# Reading Mutations in a Minibinder Against a DUF1805 Protein

The target is a bacterial DUF1805 domain-containing protein.

Target sequence: MTNLPIAQQRQLMTPFGPAVGASYEWQGGQYCAIHTTNGVVGCGIYDLNCANEFGMAFAIAKGTPEHPLRQPEDLLEAKIVGVSTKASEFGIKIGMSGLDALEKLMVRGS

Starting binder sequence: LISKGEVKASYQFFALPEVQQMMQKMLAAAEAIDAAGEPKDSGESKRERMSMKTILQFLMRKGREQQ

Folding the sequences together gives this model.
């Protein structure tokens, strides 16, 4: 049995159109993200200070012991607990679901 | 990317009572499959079914909010 990282990328069909789901799993850890053209919904390993420095829209979701964030699909119902400045400009707020955040990132207009 | 008008039209479609009933039946069917615990139910199948349930619940809520 090997402990080398296992990386996956796949198209995710959302109610708002296609996005890219990415995940990376190693022994003792994992991260996952959903990438859109305007920004990212990711797990807690992502760094908001970096996102703010480069003006990137990042929304950080948190899992629970019962529902860990292992795969991109896990982000859909997870609670947003961190929002970069650019993500807040899209209307993303702490407390909304990952799918609510995706709506803000993928739906044009205001 | 999808426009605000296109999204609103979609939410109005999901507000229709017959669509709400269909989505509720799909949710119930997915929950029944999870409860059955079939040995052949792959990790990929389970993941797809869980995301479908989450998306259905989201769309049903958005539809109800159109009142």
């Amino acid at each position: 049995m090997t402990n080398l990282p296992i990386a996956q990328q796949r198209q995710l069909m959302t109610p708002f159109g296609p996005a890219v789901g990415a995940s990376y799993e190693w022994q003792g850890g994992q991260y996952c993200a959903i990438h859109t053209t305007n920004g990212v919904v990711g797990c807690g390993i992502y760094d908001l200070n970096c996102a703010n420095e480069f003006g990137m829209a990042f929304a950080i979701a948190k899992g629970t012991p019962e529902h860990p964030l292992r795969q991109p699909e896990d982000l859909l119902e997870a609670k947003i607990v961190g929002v970069s400045t650019k993500a807040s400009e899209f209307g993303i707020k702490i407390g909304m679901s990952g799918l609510d955040a995706l709506e803000k990132l993928m739906v044009r207009g205001s | 990317l999808i426009s605000k008008g296109e999204v609103k039209a979609s939410y109005q479609f999901f507000a229709l009572p017959e669509v709400q009933q269909m989505m509720q039946k799909m949710l119930a069917a997915a929950e029944a499959i999870d409860a059955a615990g079939e040995p052949k139910d792959s990790g990929e199948s389970k993941r797809e079914r869980m995301s479908m349930k989450t998306i259905l619940q989201f769309l049903m809520r958005k539809g109800r909010e159109q009142q």

All structures and binding effects here are computed rather than measured, and they may be mistaken.

## L1D/S3Q

Problem: What happens when the binder's opening loop takes an aspartate and a glutamine, L1D/S3Q?

Solution: The pair is expected to hurt binding. In the starting design, binder L1 rests against target M106 and R108, while S3 only grazes target V107 and R108. The variant cannot be placed reliably on the target, so its contacts are unknown and neither mutation can be singled out. The starting design remains the parent, the best design so far.

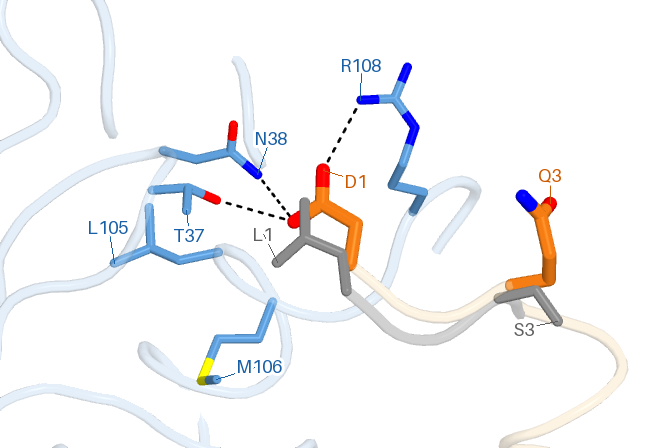
L1D/S3Q near target M106 and R108, with old side chains in gray, new ones in orange and target residues in blue. These views use one predicted model apiece and draw its polar contacts as dashes; the text counts only contacts that most of the models share.

## I2V

Problem: Does removing one carbon from the same loop, I2V, matter?

Solution: It does, and is predicted to impair binding. Binder I2 lies against target F16 and V107, and its backbone hydrogen bonds to that of target R108. Valine keeps the branched, nonpolar character, but the variant has no dependable bound arrangement to explain the loss. I2 stays.

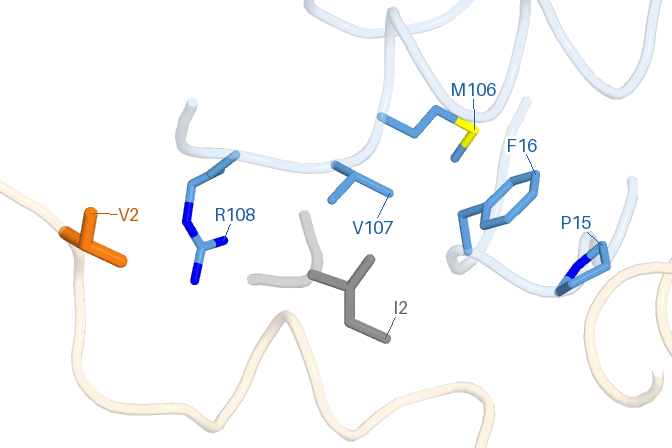
I2V laid onto the parent's pose, beside target F16, V107 and R108.

## F58Y

Problem: How does the binder's third helix respond to the extra hydroxyl of F58Y?

Solution: This mutation is expected to hurt. Binder F58 sits among target F16, L99, D100 and E103. A hydroxyl may crowd that site, or shed water without finding a hydrogen bond partner, though the variant's placement is too uncertain to tell. The parent keeps phenylalanine.

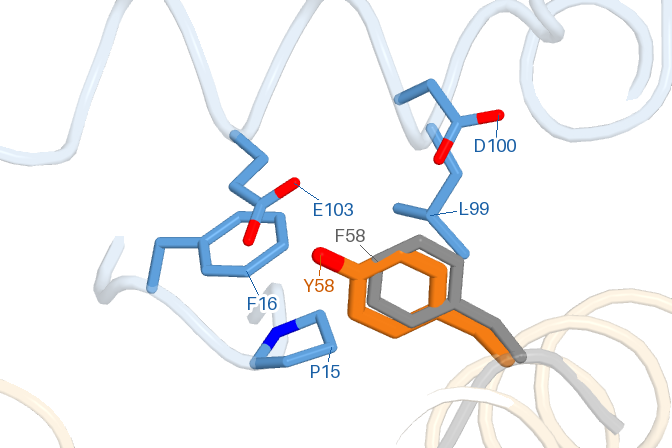
F58Y overlaid on the parent's pose, among target F16, L99, D100 and E103.

## S10M

Problem: What follows when S10M puts a long, nonpolar side chain in the binder's first helix?

Solution: It is predicted to improve binding greatly. Serine has no lasting contact with the target, whereas methionine reaches target P15 and F16. Its flexible chain probably covers nonpolar surface on those two rings that serine leaves exposed.

Elsewhere, binder K4 gains contact with target G109, binder M50 meets target E73, and binder R47 hydrogen bonds to target Q71. The S10M variant becomes the parent.

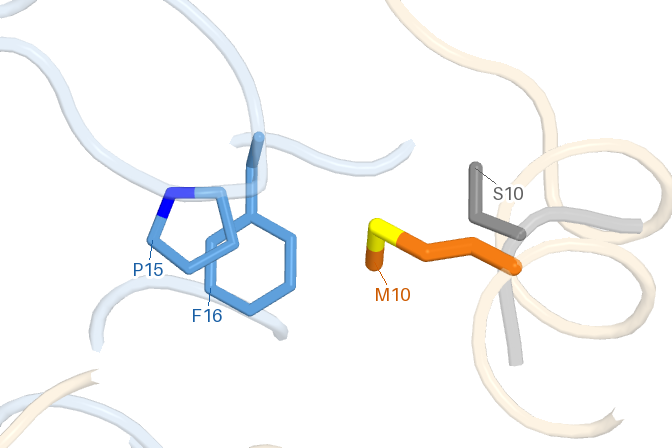
S10M beside target P15 and F16.

## S51E

Problem: Is a negative charge, S51E, welcome in the third helix?

Solution: No, it is expected to hurt badly. Binder S51 touches target E73, and glutamate keeps that contact while bringing two negative charges together. The binder shifts, separating its M10 from target F16 and its L59 from target P15, and its R47 loses the hydrogen bond to target Q71. Repulsion, perhaps with added bulk, seems to disturb even distant contacts. S51 is retained.

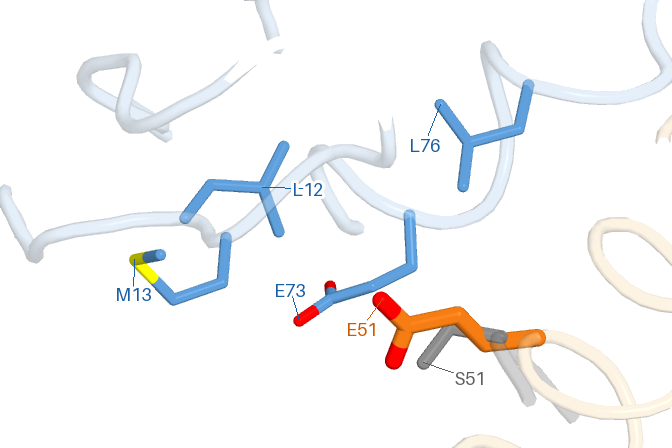
S51E with target L12, M13, E73 and L76.

## R47N

Problem: Can a shorter, neutral side chain stand in for arginine in the third helix, as in R47N?

Solution: The swap is predicted to impair binding. Binder R47 forms a salt bridge with target E73 and a hydrogen bond with target Q71, despite lying near the positive target R10. Asparagine keeps the hydrogen bond but loses the bridge, and binder M50 leaves target E73 and D74. A new contact between binder I55 and target L76 apparently cannot compensate, and the parent stands.

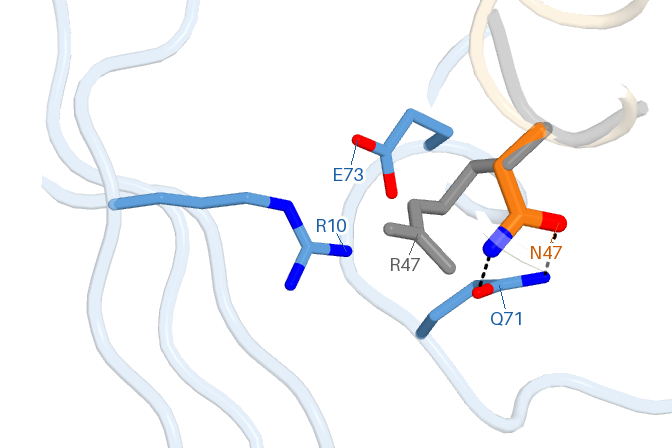
R47N near target R10, Q71 and E73.

## I2W/K62Y

Problem: What do two aromatic rings, I2W/K62Y, do at opposite ends of the binder's sequence?

Solution: Together they are predicted to impair binding severely. The parent's I2 fits against target F16 and V107, and its K62 forms salt bridges with target D100 and E103. Tryptophan may be too bulky, and tyrosine lacks the charge for those bridges. Without a trustworthy model of the complex, the two possibilities remain open. Neither mutation is kept.

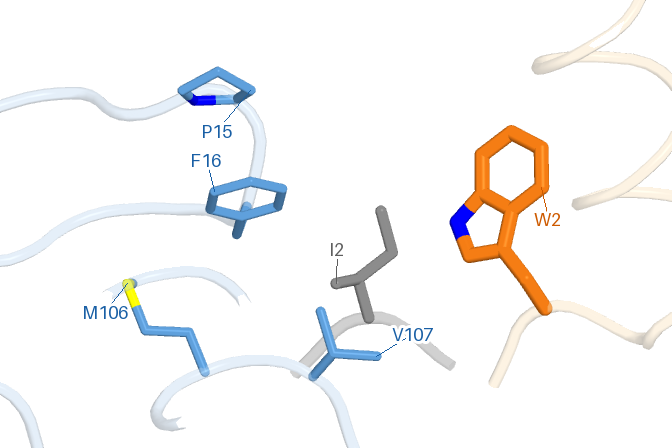
I2W superimposed on the parent's pose, near target P15, F16 and V107.

## R61V

Problem: How does R61V, a small hydrophobic replacement late in the third helix, fare?

Solution: Valine is expected to hurt here. Binder R61 pairs with target D100, while the short, uncharged valine finds no steady partner. The hydrogen bond from binder R47 to target Q71 also disappears. The lost salt bridge is the likeliest cause, and R61 stays.

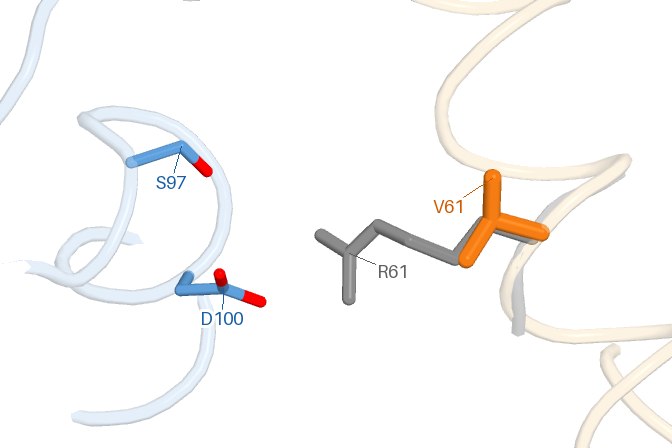
R61V beside target S97 and D100.

## R47A

Problem: What if R47A trims a third-helix side chain to a methyl group?

Solution: The predicted effect is to impair binding. Alanine still touches target E73, but offers neither a salt bridge to it nor a hydrogen bond to target Q71. Binder M50 again loses target E73 and D74. Taken with R47N, this suggests that arginine's reach and charge outweigh its closeness to target R10. Arginine remains.

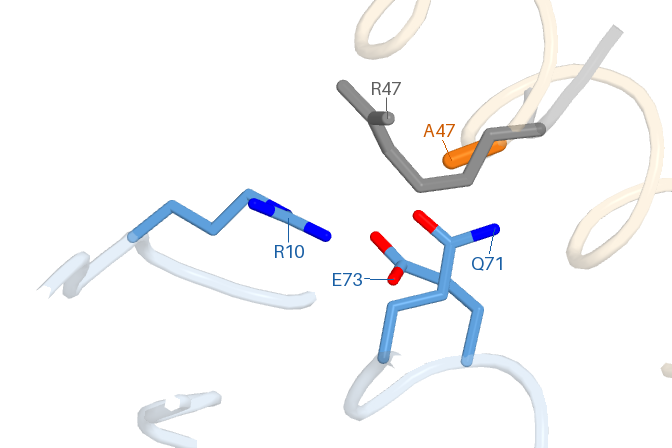
R47A with target R10, Q71 and E73.

## L1W/R47E

Problem: What comes of L1W/R47E, a large ring at the binder's tip and a charge reversal in its third helix?

Solution: This combination is expected to hurt greatly. Binder W1 touches target N38 and R108, but lacks the backbone hydrogen bond that the parent's L1 makes to target R108. Binder E47 retains only a contact with target Q71, and M50 comes away from target E73 and D74, although I55 gains target L76. An acid facing this acidic patch is a plausible culprit, but tryptophan may contribute. Both are dropped.

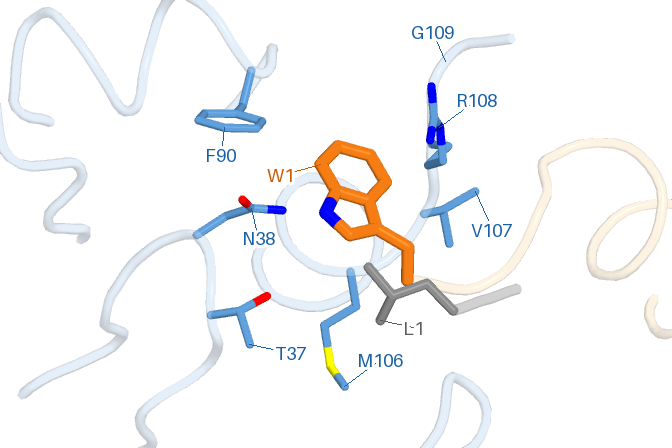
L1W among target residues including N38, M106 and R108.

## L1N/Q57R

Problem: Where does L1N/Q57R lead, with a polar residue at the tip and another arginine in the third helix?

Solution: The pair is expected to help. Binder Q57 has no stable contact, whereas R57 makes a salt bridge with target E77. At the tip, N1 merely brushes target R108, giving up leucine's closer contact and backbone hydrogen bond. The new bridge probably explains the gain, though it is not tested alone. Both mutations enter the parent.

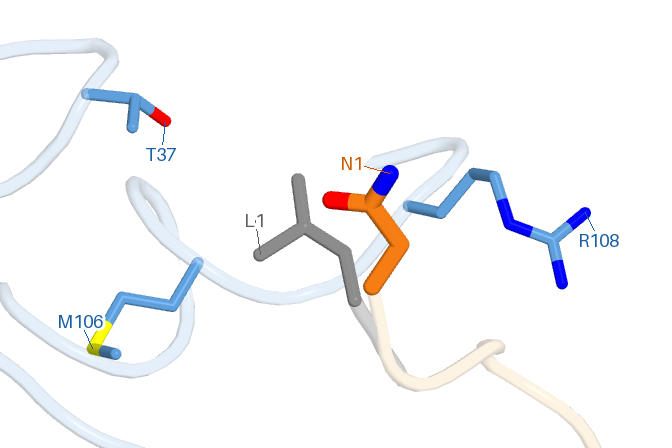
L1N near target T37, M106 and R108.

## I2P/S3K

Problem: How does the opening loop take a proline and a lysine, I2P/S3K?

Solution: Predicted binding is about unchanged. Binder P2 loses target V107 but preserves the contact with target F16 and the backbone hydrogen bond to target R108. Binder K3 leans on that same arginine despite their like charges. Nearby, binder N1 gains a hydrogen bond to the backbone of target M106, and K4 trades one with target G109 for one with target R108. Gains and losses may cancel, and the parent is kept.

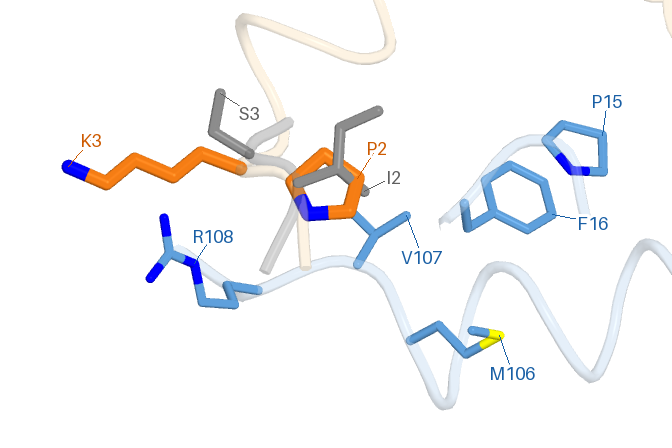
I2P/S3K beside target F16, V107 and R108.

## M50K

Problem: Does a positive charge from M50K, in the third helix, make a difference?

Solution: It is expected to leave binding much the same. Binder M50 lies against target E73 and D74, and lysine replaces that packing with a salt bridge to target D74. An exposed charge pair competes with water, so it may be worth no more than the contact it displaces. M50 stays.

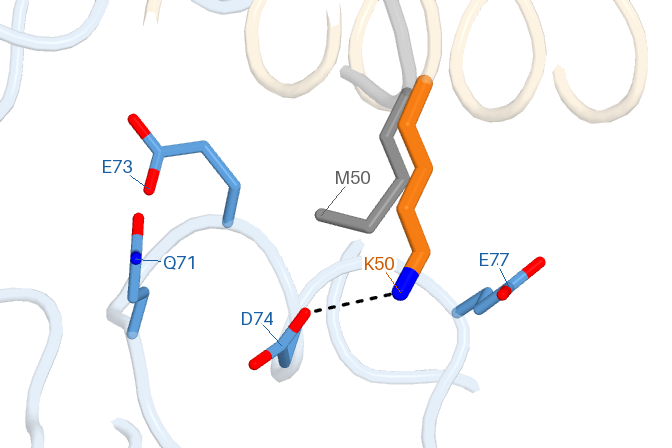
M50K with target Q71, E73, D74 and E77.

## Y11F

Problem: What is the effect of removing a hydroxyl from the first helix with Y11F?

Solution: Its removal is predicted to impair binding. Binder Y11 hydrogen bonds to target E103. Phenylalanine still touches that glutamate, and both it and binder V7 gain contact with target F16, but it cannot donate the hydrogen bond. That bond seems to matter more than the added contacts, so the parent retains tyrosine.

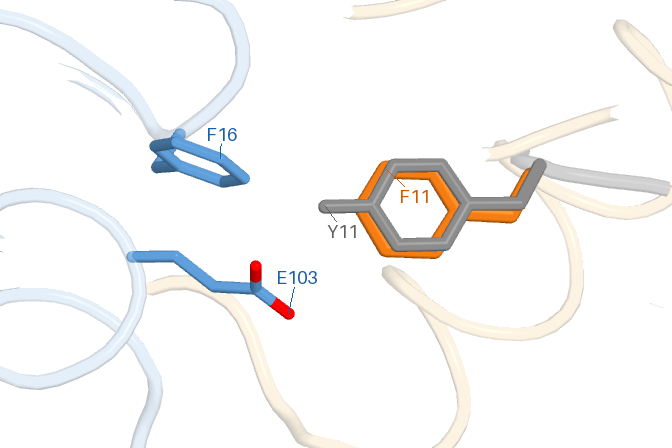
Y11F beside target F16 and E103.

## N1R

Problem: What does a long, positive side chain, N1R, do at the binder's first position?

Solution: Little change in binding is predicted. Where N1 only skims target R108, R1 settles against it, bonds to it through the binder's backbone, and hydrogen bonds to the backbone of target V107. The extra contacts bring no evident gain, perhaps because ordering a flexible chain end has a cost. N1 remains.

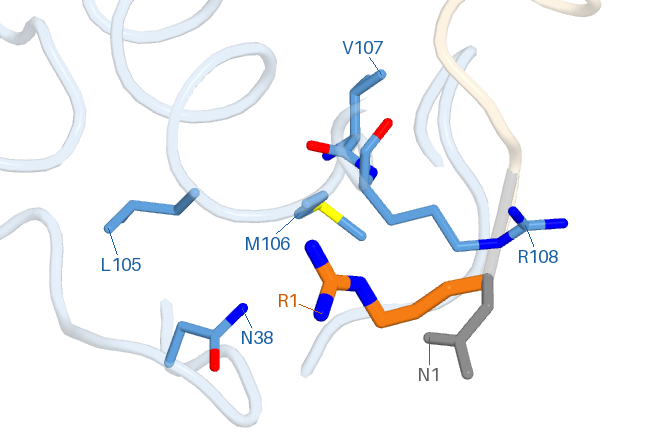
N1R near target M106, V107 and R108.

## T54A

Problem: What happens when T54A shrinks a side chain midway along the third helix?

Solution: Alanine is predicted to improve binding. It touches target L76 and E77, just as threonine does. Around it, binder R57 gains packing against target E77 and binder F58 reaches target P15. Binder N1 also closes on target R108, while S51 leaves target E73.

Threonine branches at its first side-chain carbon, which is awkward in a helix, so removing the branch may let the helix seat better. T54A is carried forward.

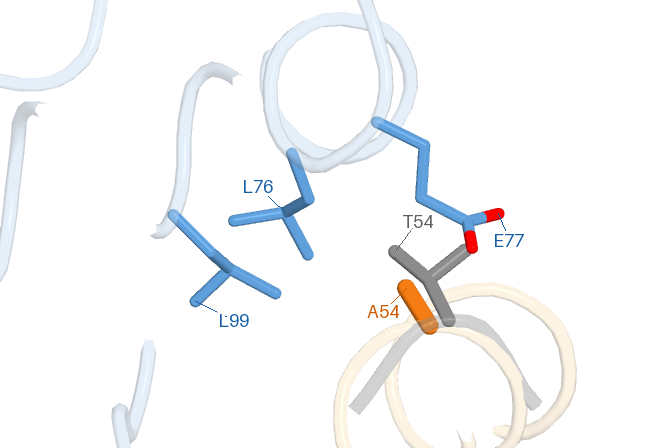
T54A with target L76, E77 and L99.

## A54K

Problem: Is there room at that position for the much longer side chain of A54K?

Solution: Apparently so, since the expected effect on binding is neutral. Lysine maintains the contacts with target L76 and E77 and hydrogen bonds to the backbone of target E73, which binder S51 touches again. Small size therefore seems unnecessary, and what alanine and lysine share is an unbranched shape that suits a helix. The parent keeps A54.

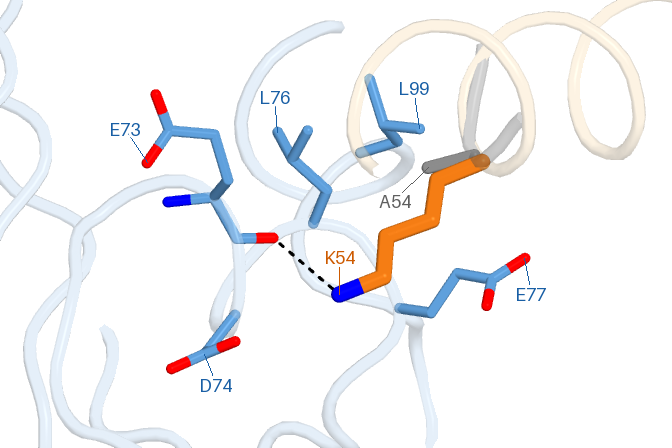
A54K among target E73, L76 and E77.

## M50K/G63A

Problem: How does M50K/G63A behave, pairing the lysine with an alanine near the end of the third helix?

Solution: Binding is predicted to hold roughly steady. Binder K50 touches target D74 and forms a salt bridge with it, but gives up methionine's contact with target E73. Binder position 63 has no persistent target contact as either residue. Alanine generally stabilizes helices relative to glycine, yet no benefit shows here, and neither mutation is adopted.

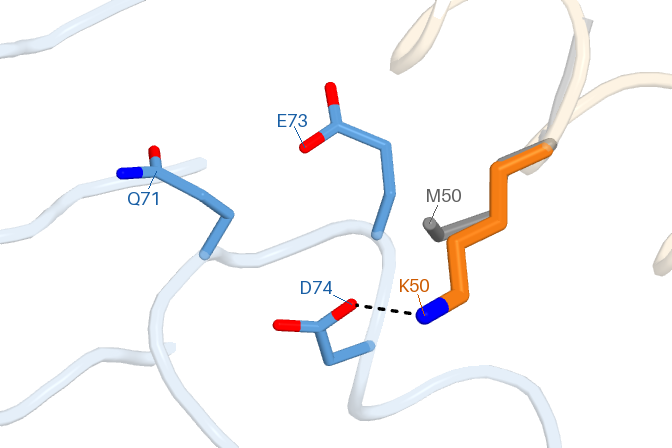
M50K beside target Q71, E73 and D74.

## A54V/R57V

Problem: What results from A54V/R57V, two valines about one turn apart in the third helix?

Solution: They are expected to hurt binding substantially. Binder V54 still meets target L76 and E77, but V57 loses both the packing and the salt bridge with target E77. The binder moves, drawing its M10 and F58 away from target P15. Lost charge and threonine-like branching may both contribute, and this variant cannot separate them. The parent is unchanged.

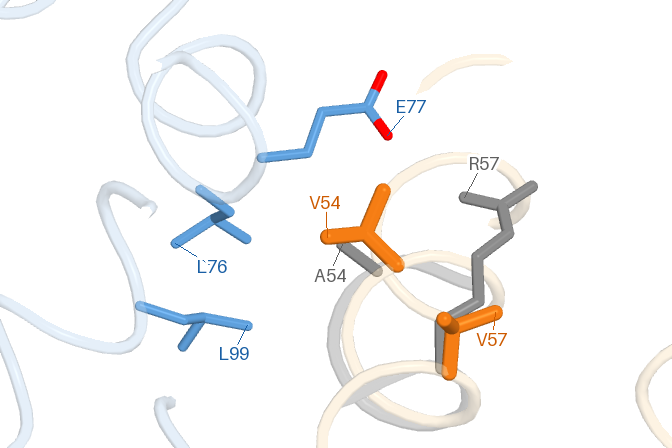
A54V/R57V near target L76, E77 and L99.

## The overall best design

The best design carries L1N/S10M/T54A/Q57R. It is predicted to bind far better than the starting design, and its interface is modelled with confidence.

Final binder sequence: NISKGEVKAMYQFFALPEVQQMMQKMLAAAEAIDAAGEPKDSGESKRERMSMKAILRFLMRKGREQQ

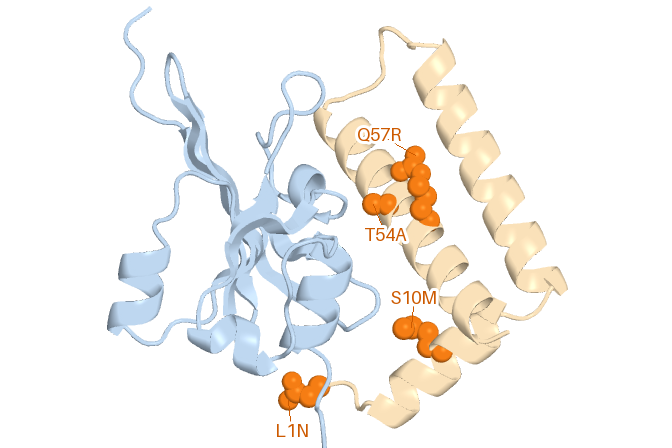
The whole final complex, with the target in pale blue, the binder in pale orange and side chains that differ from the start as orange spheres.

## What this target wants from a binder

The predictions favor nonpolar cover for target P15 and F16, supplied by binder I2, M10, I55, F58 and L59. Methionine at binder position 10 gives the largest predicted gain, and phenylalanine is preferred to tyrosine at 58. Beside this patch, binder positions 2 and 4 hold target R108 through backbone hydrogen bonds.

They also favor long, positive side chains facing the target's acids: binder R47 near target E73, R57 at target E77, R61 at target D100, and K62 at target D100 and E103. Single mutations support binder R47 and R61, while the case for R57 and K62 rests on paired ones. Binder position 11 does better with tyrosine, whose hydroxyl reaches target E103, and position 54 with an unbranched residue such as alanine or lysine. Binder positions 1 and 50 allow some variety, with no clear reward for added positive charge.

The predictions disfavor glutamate at binder position 51, removal of the positive side chains that face the target's acids, and probably threonine-like branching at 54. Binder position 2 calls for caution: valine is expected to hurt, tryptophan belongs to a strongly disfavored pair, and proline is tolerated in its one test, alongside S3K.